Engineer: Our target is an SMI1/KNR4 family protein, and the site is a patch of its helices and loops, faced by a 65-residue minibinder.

The target sequence: MLLTPEVLTANSEVVAWLGSLDVSFTPDEEPWFTIDGVENPRQIGNDGCGGAFVLLPSQHVLYVSSEERAGIIAESFEALVQLVVARPYWLDILKFSAGGDLQEMRRAADGLEATREDEDEINEAREEIRSALGLSEPNDPVGALYEAVAGSGAIVRATDGCPFTTLFNRFSIDRKPMLRSAAA

The starting binder: MKLLFSFLRFIYMLMPGASADELYEQLLEHKGPPRNASPEYRAELRALAREAAEEFEAEREAAER

In silico complex, binder last:
Amino acid sequence: MLLTPEVLTANSEVVAWLGSLDVSFTPDEEPWFTIDGVENPRQIGNDGCGGAFVLLPSQHVLYVSSEERAGIIAESFEALVQLVVARPYWLDILKFSAGGDLQEMRRAADGLEATREDEDEINEAREEIRSALGLSEPNDPVGALYEAVAGSGAIVRATDGCPFTTLFNRFSIDRKPMLRSAAA
Amino acid sequence: MKLLFSFLRFIYMLMPGASADELYEQLLEHKGPPRNASPEYRAELRALAREAAEEFEAEREAAER
């Protein structure tokens, strides 16, 4: 069966476990953005950082952050769910990408996964969602995330028309986050 | 909050000995409150940072014995 937001949200256990991964596919916010060439964007969900998941007519999933950054993060809704289950910290991987360096993203992903070895609730949620939905393990979720963001052509704007920037953020695990403060 | 706590552990590994204030600053820098964040939610983030700093320092001290 094709995994859709409607199919997923009918499963109350999966919805609850996704909450443990800080994701909701029952949108509850008015859009604060527009997307060039897309009338009435279909917002399908939110995360706990105030970002929105938008299902584009192409079936790609766009993420629009609360920090005026945006980009395609998955090729389909199912791919989005696979990403969230495989790497719940996917947004942090993009933040610590050093402006879009795949090897920096891989190092960040390894570091984030290593610090979560003792997070039983997170690991249980990942396992329970994967099992309940019959999800396959993605081959290279970090690489797929990189390619999706790097290839994103979607133009997202604030209500004043100012374009959002890329989801690749400037932070790097090799340069301590504090030393790269937002003073810029 | 479990995902935010894991994030703070990641930050603490990069900045060993970070204070609660330093951890809170990193939460704001990287995880920013939602657009409509309430004063109560901001207080929860501050409390989370304090809890993390205390737990990580205790773990660090225990490991040094």

Analyst: Every structure and binding effect here is computed by structure prediction, not measured. The binder's first helix lies against target Asp92, Phe96, Leu112 and Thr115. Its second helix meets target Phe171, and the following loop reaches target Trp32. Each mutant is compared with the parent sequence, the best design so far.

Engineer: Take Glu22Lys + Glu29Leu, in the binder's second helix. Glu22 has no stable contact, and Glu29 rests on target Phe171. Would this mutant lose grip?

Analyst: No, its predicted grip stays about the same, so the parent sequence stands. Leu29 keeps target Phe171 and adds Ser181, while Lys22 grazes target Leu179. Neither negative charge seems essential.

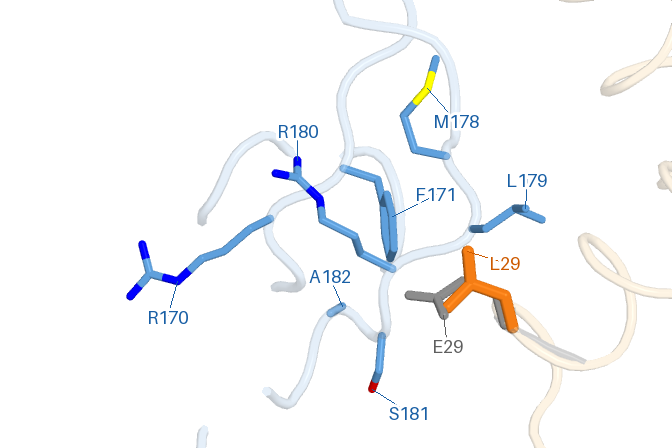
Glu29Leu near target Phe171 and Ser181, with the old side chain gray, the new one orange and target residues blue. Here and below, any dashes link polar atoms that lie close in one sampled model; some don't hold up in repeat predictions, and the text doesn't count them.

Engineer: Evaluate Leu14Tyr + Glu22Phe. Leu14, in the first helix, touches target Ile173, while Glu22 has no lasting partner.

Analyst: Predicted affinity falls sharply, and no reliable bound arrangement emerges. Tyrosine may be too bulky beside target Ile173, though either substitution could be responsible.

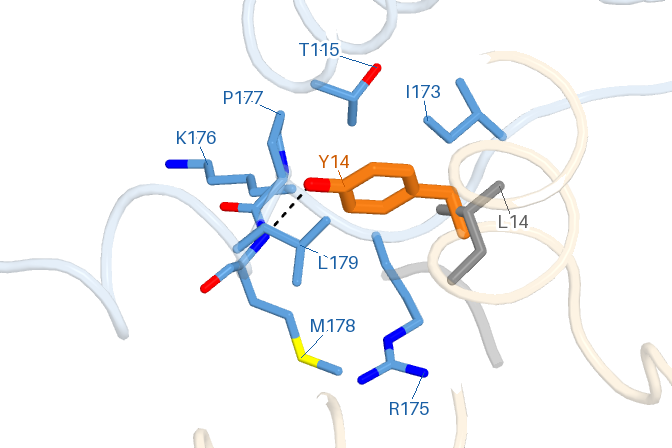
Leu14Tyr beside target Ile173 and Lys176.

Engineer: In the first helix, Phe7 touches target Asp92 and Phe96, and Phe10 sits among target Phe96, Gly111, Leu112, Thr115 and Ile173. Does Phe7Met + Phe10Trp reduce binding?

Analyst: Yes, predicted binding drops greatly, with no dependable placement. Removing one ring and enlarging the other probably spoils the fit against this largely nonpolar patch.

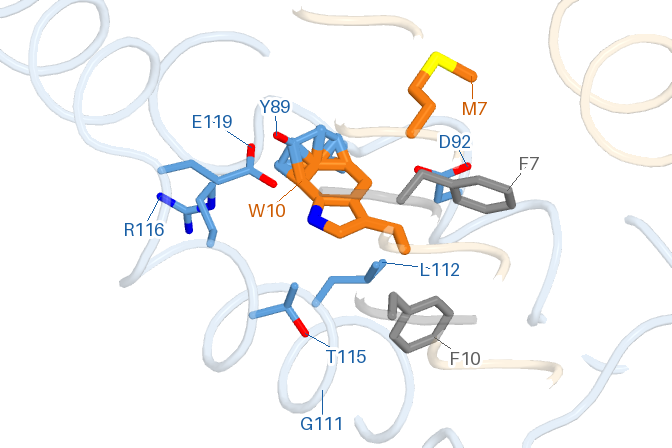
Phe7Met + Phe10Trp with target Asp92, Leu112 and Thr115.

Engineer: Earlier in that helix, Leu3 touches target Leu21 and Asp22, and Ser6 touches target Arg116. Does Leu3Phe + Ser6Arg do anything to binding at all?

Analyst: Yes, it greatly strengthens predicted binding, and both substitutions enter the parent sequence. Phe3 keeps leucine's partners and adds target Pro88, Tyr89 and Ile122, with a backbone hydrogen bond to Tyr89. Arg6 lies against target Tyr89 and Ile122, hydrogen-bonds to Thr115 and Asn123, and forms a salt bridge with Asp120. Broader packing and new polar bonds apparently outweigh the nearby positive charge of target Arg126 and binder Lys2's lost contact with target Ile122. The credit belongs to the pair.

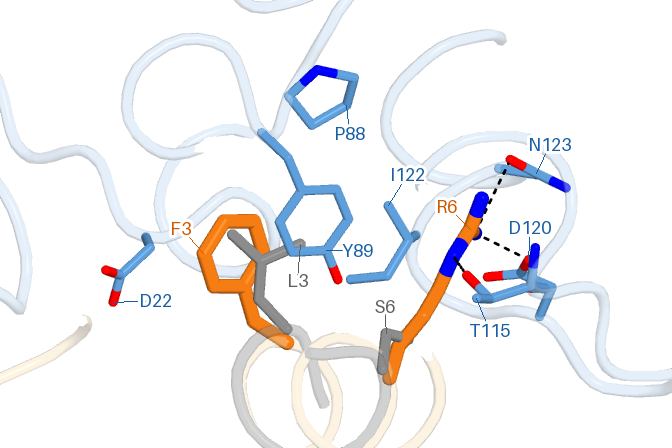
Leu3Phe + Ser6Arg with target Tyr89, Asp120, Ile122 and Asn123.

Engineer: Binder Met15, in a loop, skims target Arg175, and Gln26, in the second helix, has no stable partner. Does Met15Phe + Gln26Ile enhance binding?

Analyst: No, modelled binding is much weaker, and the binder's position becomes uncertain. Those sparse contacts don't explain the loss.

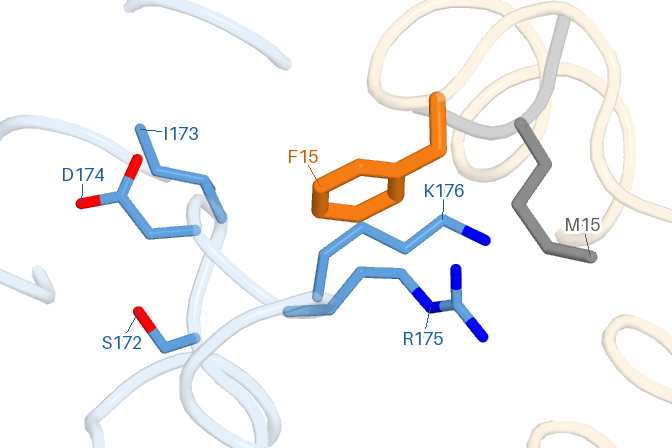
Met15Phe near target Arg175 and Lys176.

Engineer: Arg6Ala + Phe10Trp replaces the arginine paired with target Asp120 and the ring against target Phe96, Gly111 and Leu112. Would the binder lose grip?

Analyst: Yes, its expected grip loosens severely, leaving no trustworthy pose. Alanine cannot make arginine's side-chain bonds, and tryptophan may crowd its neighbors, so both could contribute.

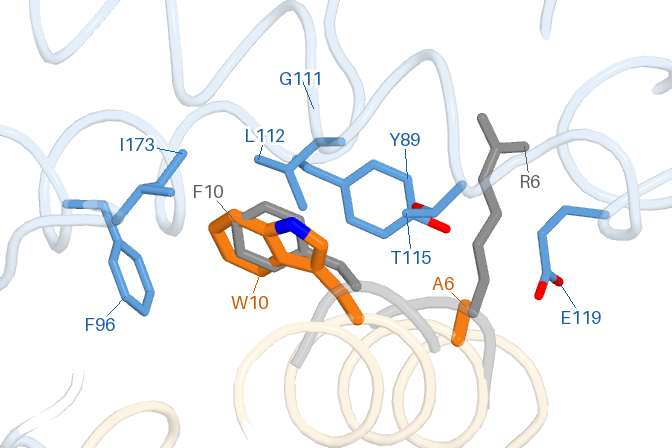
Arg6Ala + Phe10Trp with target Tyr89, Phe96 and Leu112.

Engineer: His30, in the binder's second helix, touches target Phe96 and Phe171 and makes a backbone hydrogen bond to Lys95. Arg35, in the following loop, rests on target Trp32. How does His30Gln + Arg35Lys affect affinity?

Analyst: Computed affinity decreases steeply, and the complex is poorly defined. Flexible, polar glutamine may suit those two aromatic rings less well than histidine, but the lysine's effect cannot be separated.

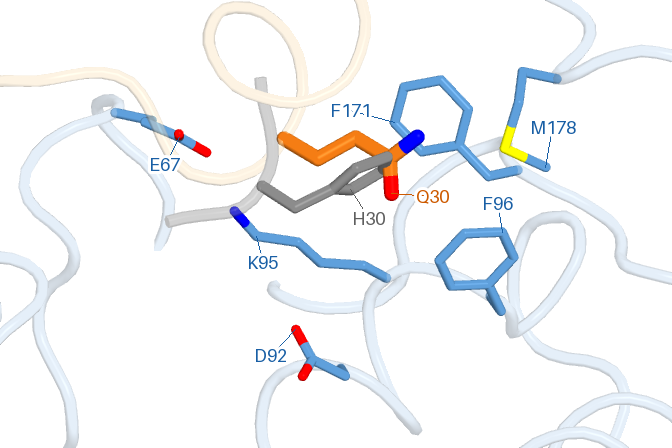
His30Gln with target Lys95, Phe96 and Phe171.

Engineer: Binder Phe10 lies against target Phe96 and Leu112, and loop residue Pro34 brushes target Gly48, Cys49 and Gly50. Does Phe10Gln + Pro34Met reduce binding?

Analyst: Yes, by a large predicted margin, with no settled pose. Glutamine probably covers that hydrophobic surface poorly, and losing proline may also slacken the loop.

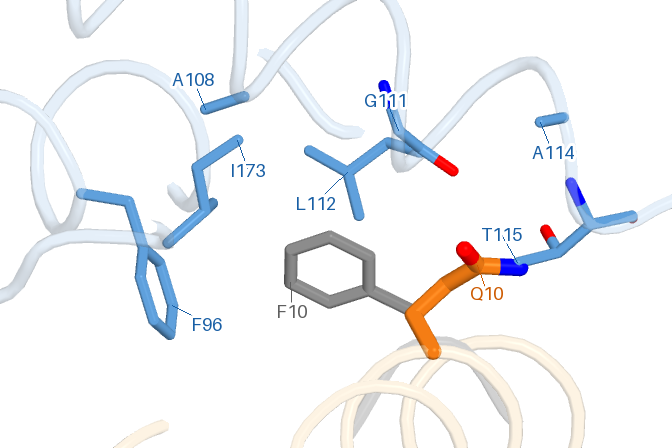
Phe10Gln, overlaid on the parent sequence's pose, with target Phe96, Gly111 and Leu112.

Engineer: Binder Glu29 and His30 both touch target Phe171, and the histidine also meets target Phe96 and Lys95. Does Glu29Met + His30Ile change anything?

Analyst: Yes, it strengthens modelled binding, and this becomes the parent sequence. Met29 touches target Phe171 and Leu179. Ile30 retains histidine's contacts, including the backbone bond. In the first helix, Phe5 and Arg6 gain target Glu117, and Phe7 gains target Tyr89. Nonpolar side chains plausibly suit the surface around target Phe171, though neither substitution is tested alone.

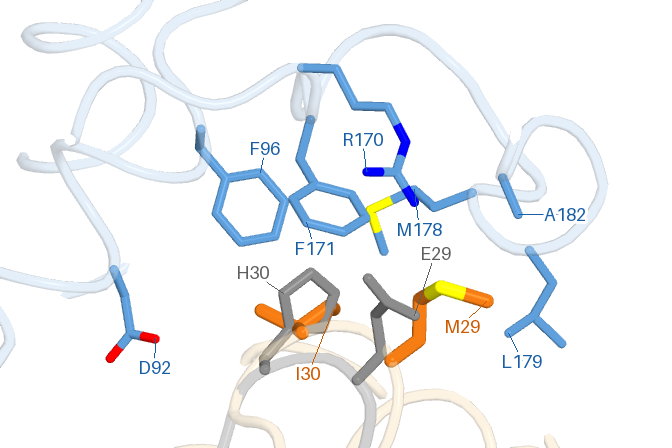
Glu29Met + His30Ile with target Phe96, Phe171 and Leu179.

Engineer: First-helix residues Phe10 and Met13 share target Thr115, with the ring also against target Phe96, Gly111 and Leu112. Does Phe10Met + Met13Tyr enhance binding?

Analyst: No, predicted binding is far weaker, and the binder cannot be placed reliably. Methionine is nonpolar too, so position 10 may need phenylalanine's particular shape, although Tyr13 could also interfere.

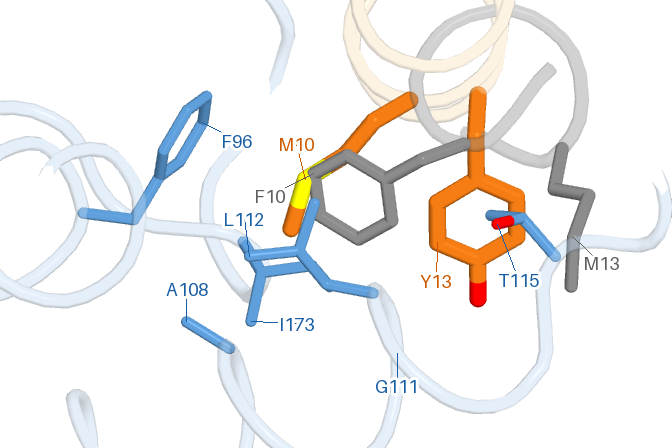
Phe10Met + Met13Tyr with target Phe96, Leu112 and Thr115.

Engineer: Binder Arg6 bonds to target Leu112, Thr115, Asp120 and Asn123, while Arg35 touches target Trp32 and Ser66. Would Arg6Lys + Arg35Val lose grip?

Analyst: Yes, the computed grip loosens greatly. Lys6 keeps the bond to target Leu112's backbone and pairs with Glu119, but loses the other three partners. Val35 only grazes target Ser66, and binder Arg9 comes near the positive target Arg116. Charge alone seems insufficient at position 6, perhaps because arginine's branched tip can bond in more directions. Lost loop packing may matter too.

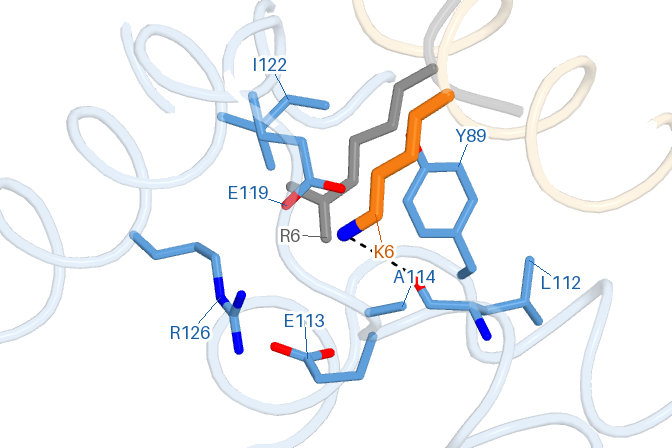
Arg6Lys with target Leu112, Glu119 and Arg126.

Engineer: Evaluate Met29Glu + Gly32Pro. Met29 touches target Phe171 and Leu179, and the binder's loop residue Gly32 just reaches target Cys49.

Analyst: Predicted affinity increases, and both substitutions are carried forward. The restored Glu29 keeps target Phe171 and hydrogen-bonds to the backbone of Ser181, while Pro32 rests on target Glu67. Binder Arg6 loses target Glu117, and binder Lys31 loses target Cys49. Proline may stiffen the loop in a useful shape, and methionine at 29 appears dispensable.

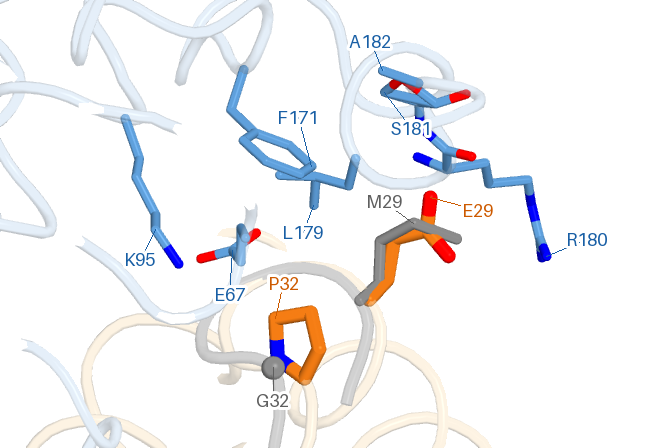
Met29Glu + Gly32Pro with target Glu67, Phe171 and Ser181.

Engineer: Arg6Lys + Glu29Phe replaces that glutamate, bonded to target Ser181, and the arginine bonded to target Thr115, Asp120 and Asn123. Does it reduce binding?

Analyst: Yes, expected binding falls a long way. Lys6 merely touches target Tyr89 and Ile122, and Phe29 meets target Phe171 and Met178. Both positions lose their polar bonds, and binder Arg9 loses a salt bridge with target Glu117, which together probably explain the drop.

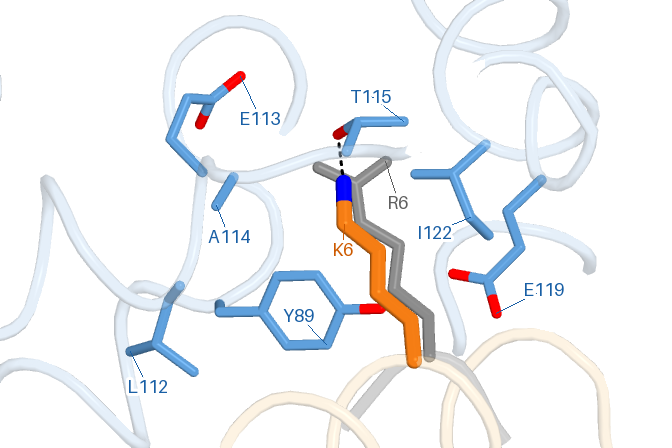
Arg6Lys with target Tyr89, Thr115 and Ile122.

Engineer: Arg9, a helical turn beyond Arg6, touches target Thr115 as well as Glu117, while Arg6 holds target Asp120. Does Arg6His + Arg9Tyr have any effect?

Analyst: Yes, it weakens predicted binding. His6 hydrogen-bonds to target Glu119 and the Leu112 backbone, and Tyr9 lies against target Arg116. Binder Glu55 also pairs with that arginine, but these gains apparently cannot replace the two lost salt bridges.

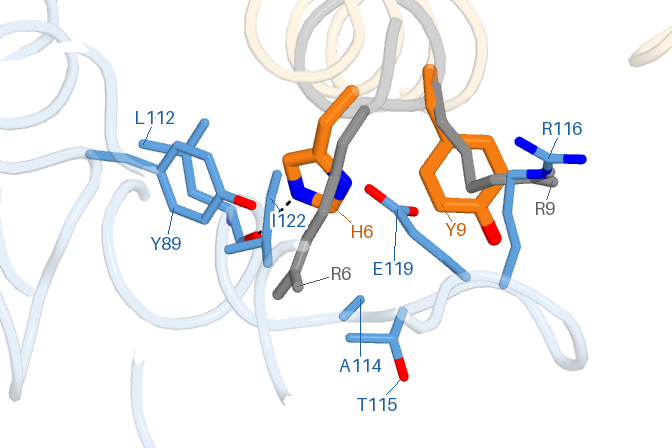
Arg6His + Arg9Tyr with target Leu112, Arg116 and Glu119.

Engineer: Does Arg6Gln + Arg9His, replacing the same partners of target Asp120 and Glu117, enhance binding?

Analyst: No, it reduces modelled binding. Gln6 touches only target Arg116, and His9 only target Thr115. As in the previous mutant, binder Phe3 loses its backbone bond to target Tyr89, suggesting that the arginines help seat the whole helix.

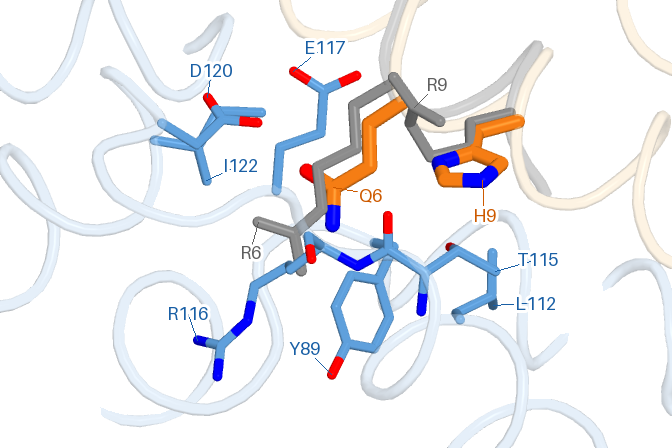
Arg6Gln + Arg9His with target Thr115, Arg116, Glu117 and Asp120.

Engineer: Binder Phe7 now sits against target Tyr89, Asp92 and Leu112, and Gln26 skims target Leu179. Would Phe7Trp + Gln26Glu lose grip?

Analyst: Yes, its predicted grip is far looser, with no credible bound position. Tryptophan may not fit phenylalanine's space, though the added charge at 26 could contribute.

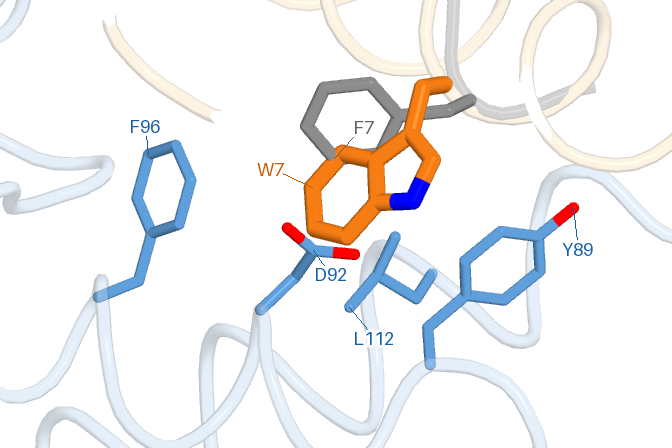
Phe7Trp, overlaid on the parent sequence's pose, with target Tyr89, Asp92 and Leu112.

Engineer: Binder Ile30 contacts target Lys95, Phe96 and Phe171, and Pro34 rests on target Cys49. What does Ile30Phe + Pro34Val do to affinity?

Analyst: Computed affinity decreases. Phe30 keeps the same partners, but Val34 has no stable contact, and binder Phe7, Met13 and Arg35 lose target Leu112, Thr115 and Trp32, respectively. A bulkier side chain or a looser loop may shift the binder.

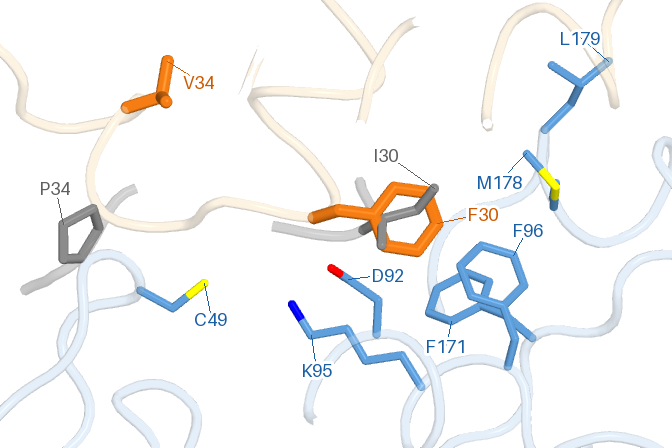
Ile30Phe + Pro34Val with target Cys49, Phe96 and Phe171.

Engineer: Arg6Ala + Glu29Asp shortens the side chains bonded to target Asp120 and Ser181. Does it reduce binding?

Analyst: Yes, predicted binding is reduced. Ala6 touches target Tyr89 and Glu119 without polar bonds, and binder Arg9 loses its salt bridge. Asp29 keeps target Phe171 and pairs with Arg170, which seems too little to compensate.

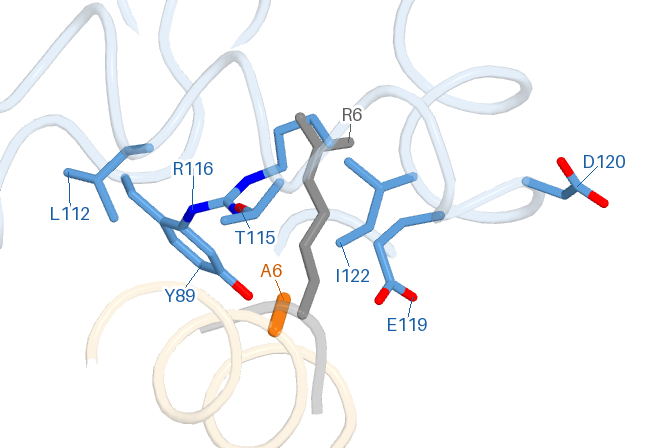
Arg6Ala with target Tyr89, Glu119 and Asp120.

Engineer: Which design comes out best overall?

Analyst: The one carrying Leu3Phe + Ser6Arg + His30Ile + Gly32Pro, which is predicted to bind far better than the start, with a confidently modelled interface.

Its sequence: MKFLFRFLRFIYMLMPGASADELYEQLLEIKPPPRNASPEYRAELRALAREAAEEFEAEREAAER

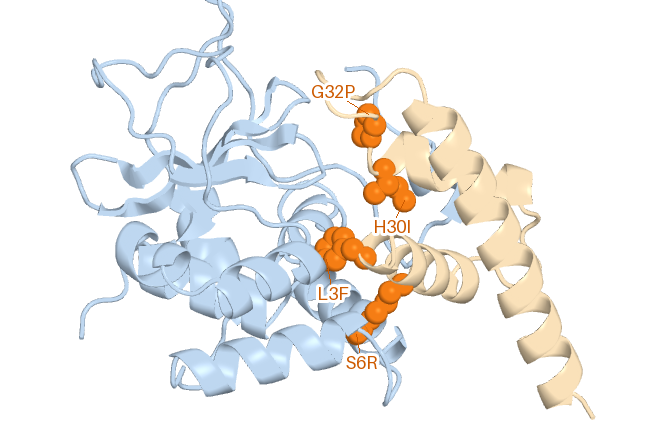
The final complex, with the target pale blue, the binder pale orange and the side chains that differ from the start as orange spheres.

Engineer: So what does this target want from a binder?

Analyst: The predictions favor a first helix that combines rings with arginines. That means phenylalanine at 3, 7 and 10 to cover target Tyr89, Phe96 and Leu112, arginine at 6 for target Thr115, Asp120 and Asn123, and arginine at 9 for target Glu117. They also favor isoleucine at 30 against target Phe96 and Phe171, and loop prolines at 32 and 34. Binder position 29 is more tolerant, accepting glutamate, leucine or methionine.

They argue against replacing Arg6, even with lysine, against changing the size or shape of Phe7 or Phe10, and more tentatively against aromatic residues at binder positions 13 to 15. Because the substitutions come in pairs, each single-position preference remains an inference.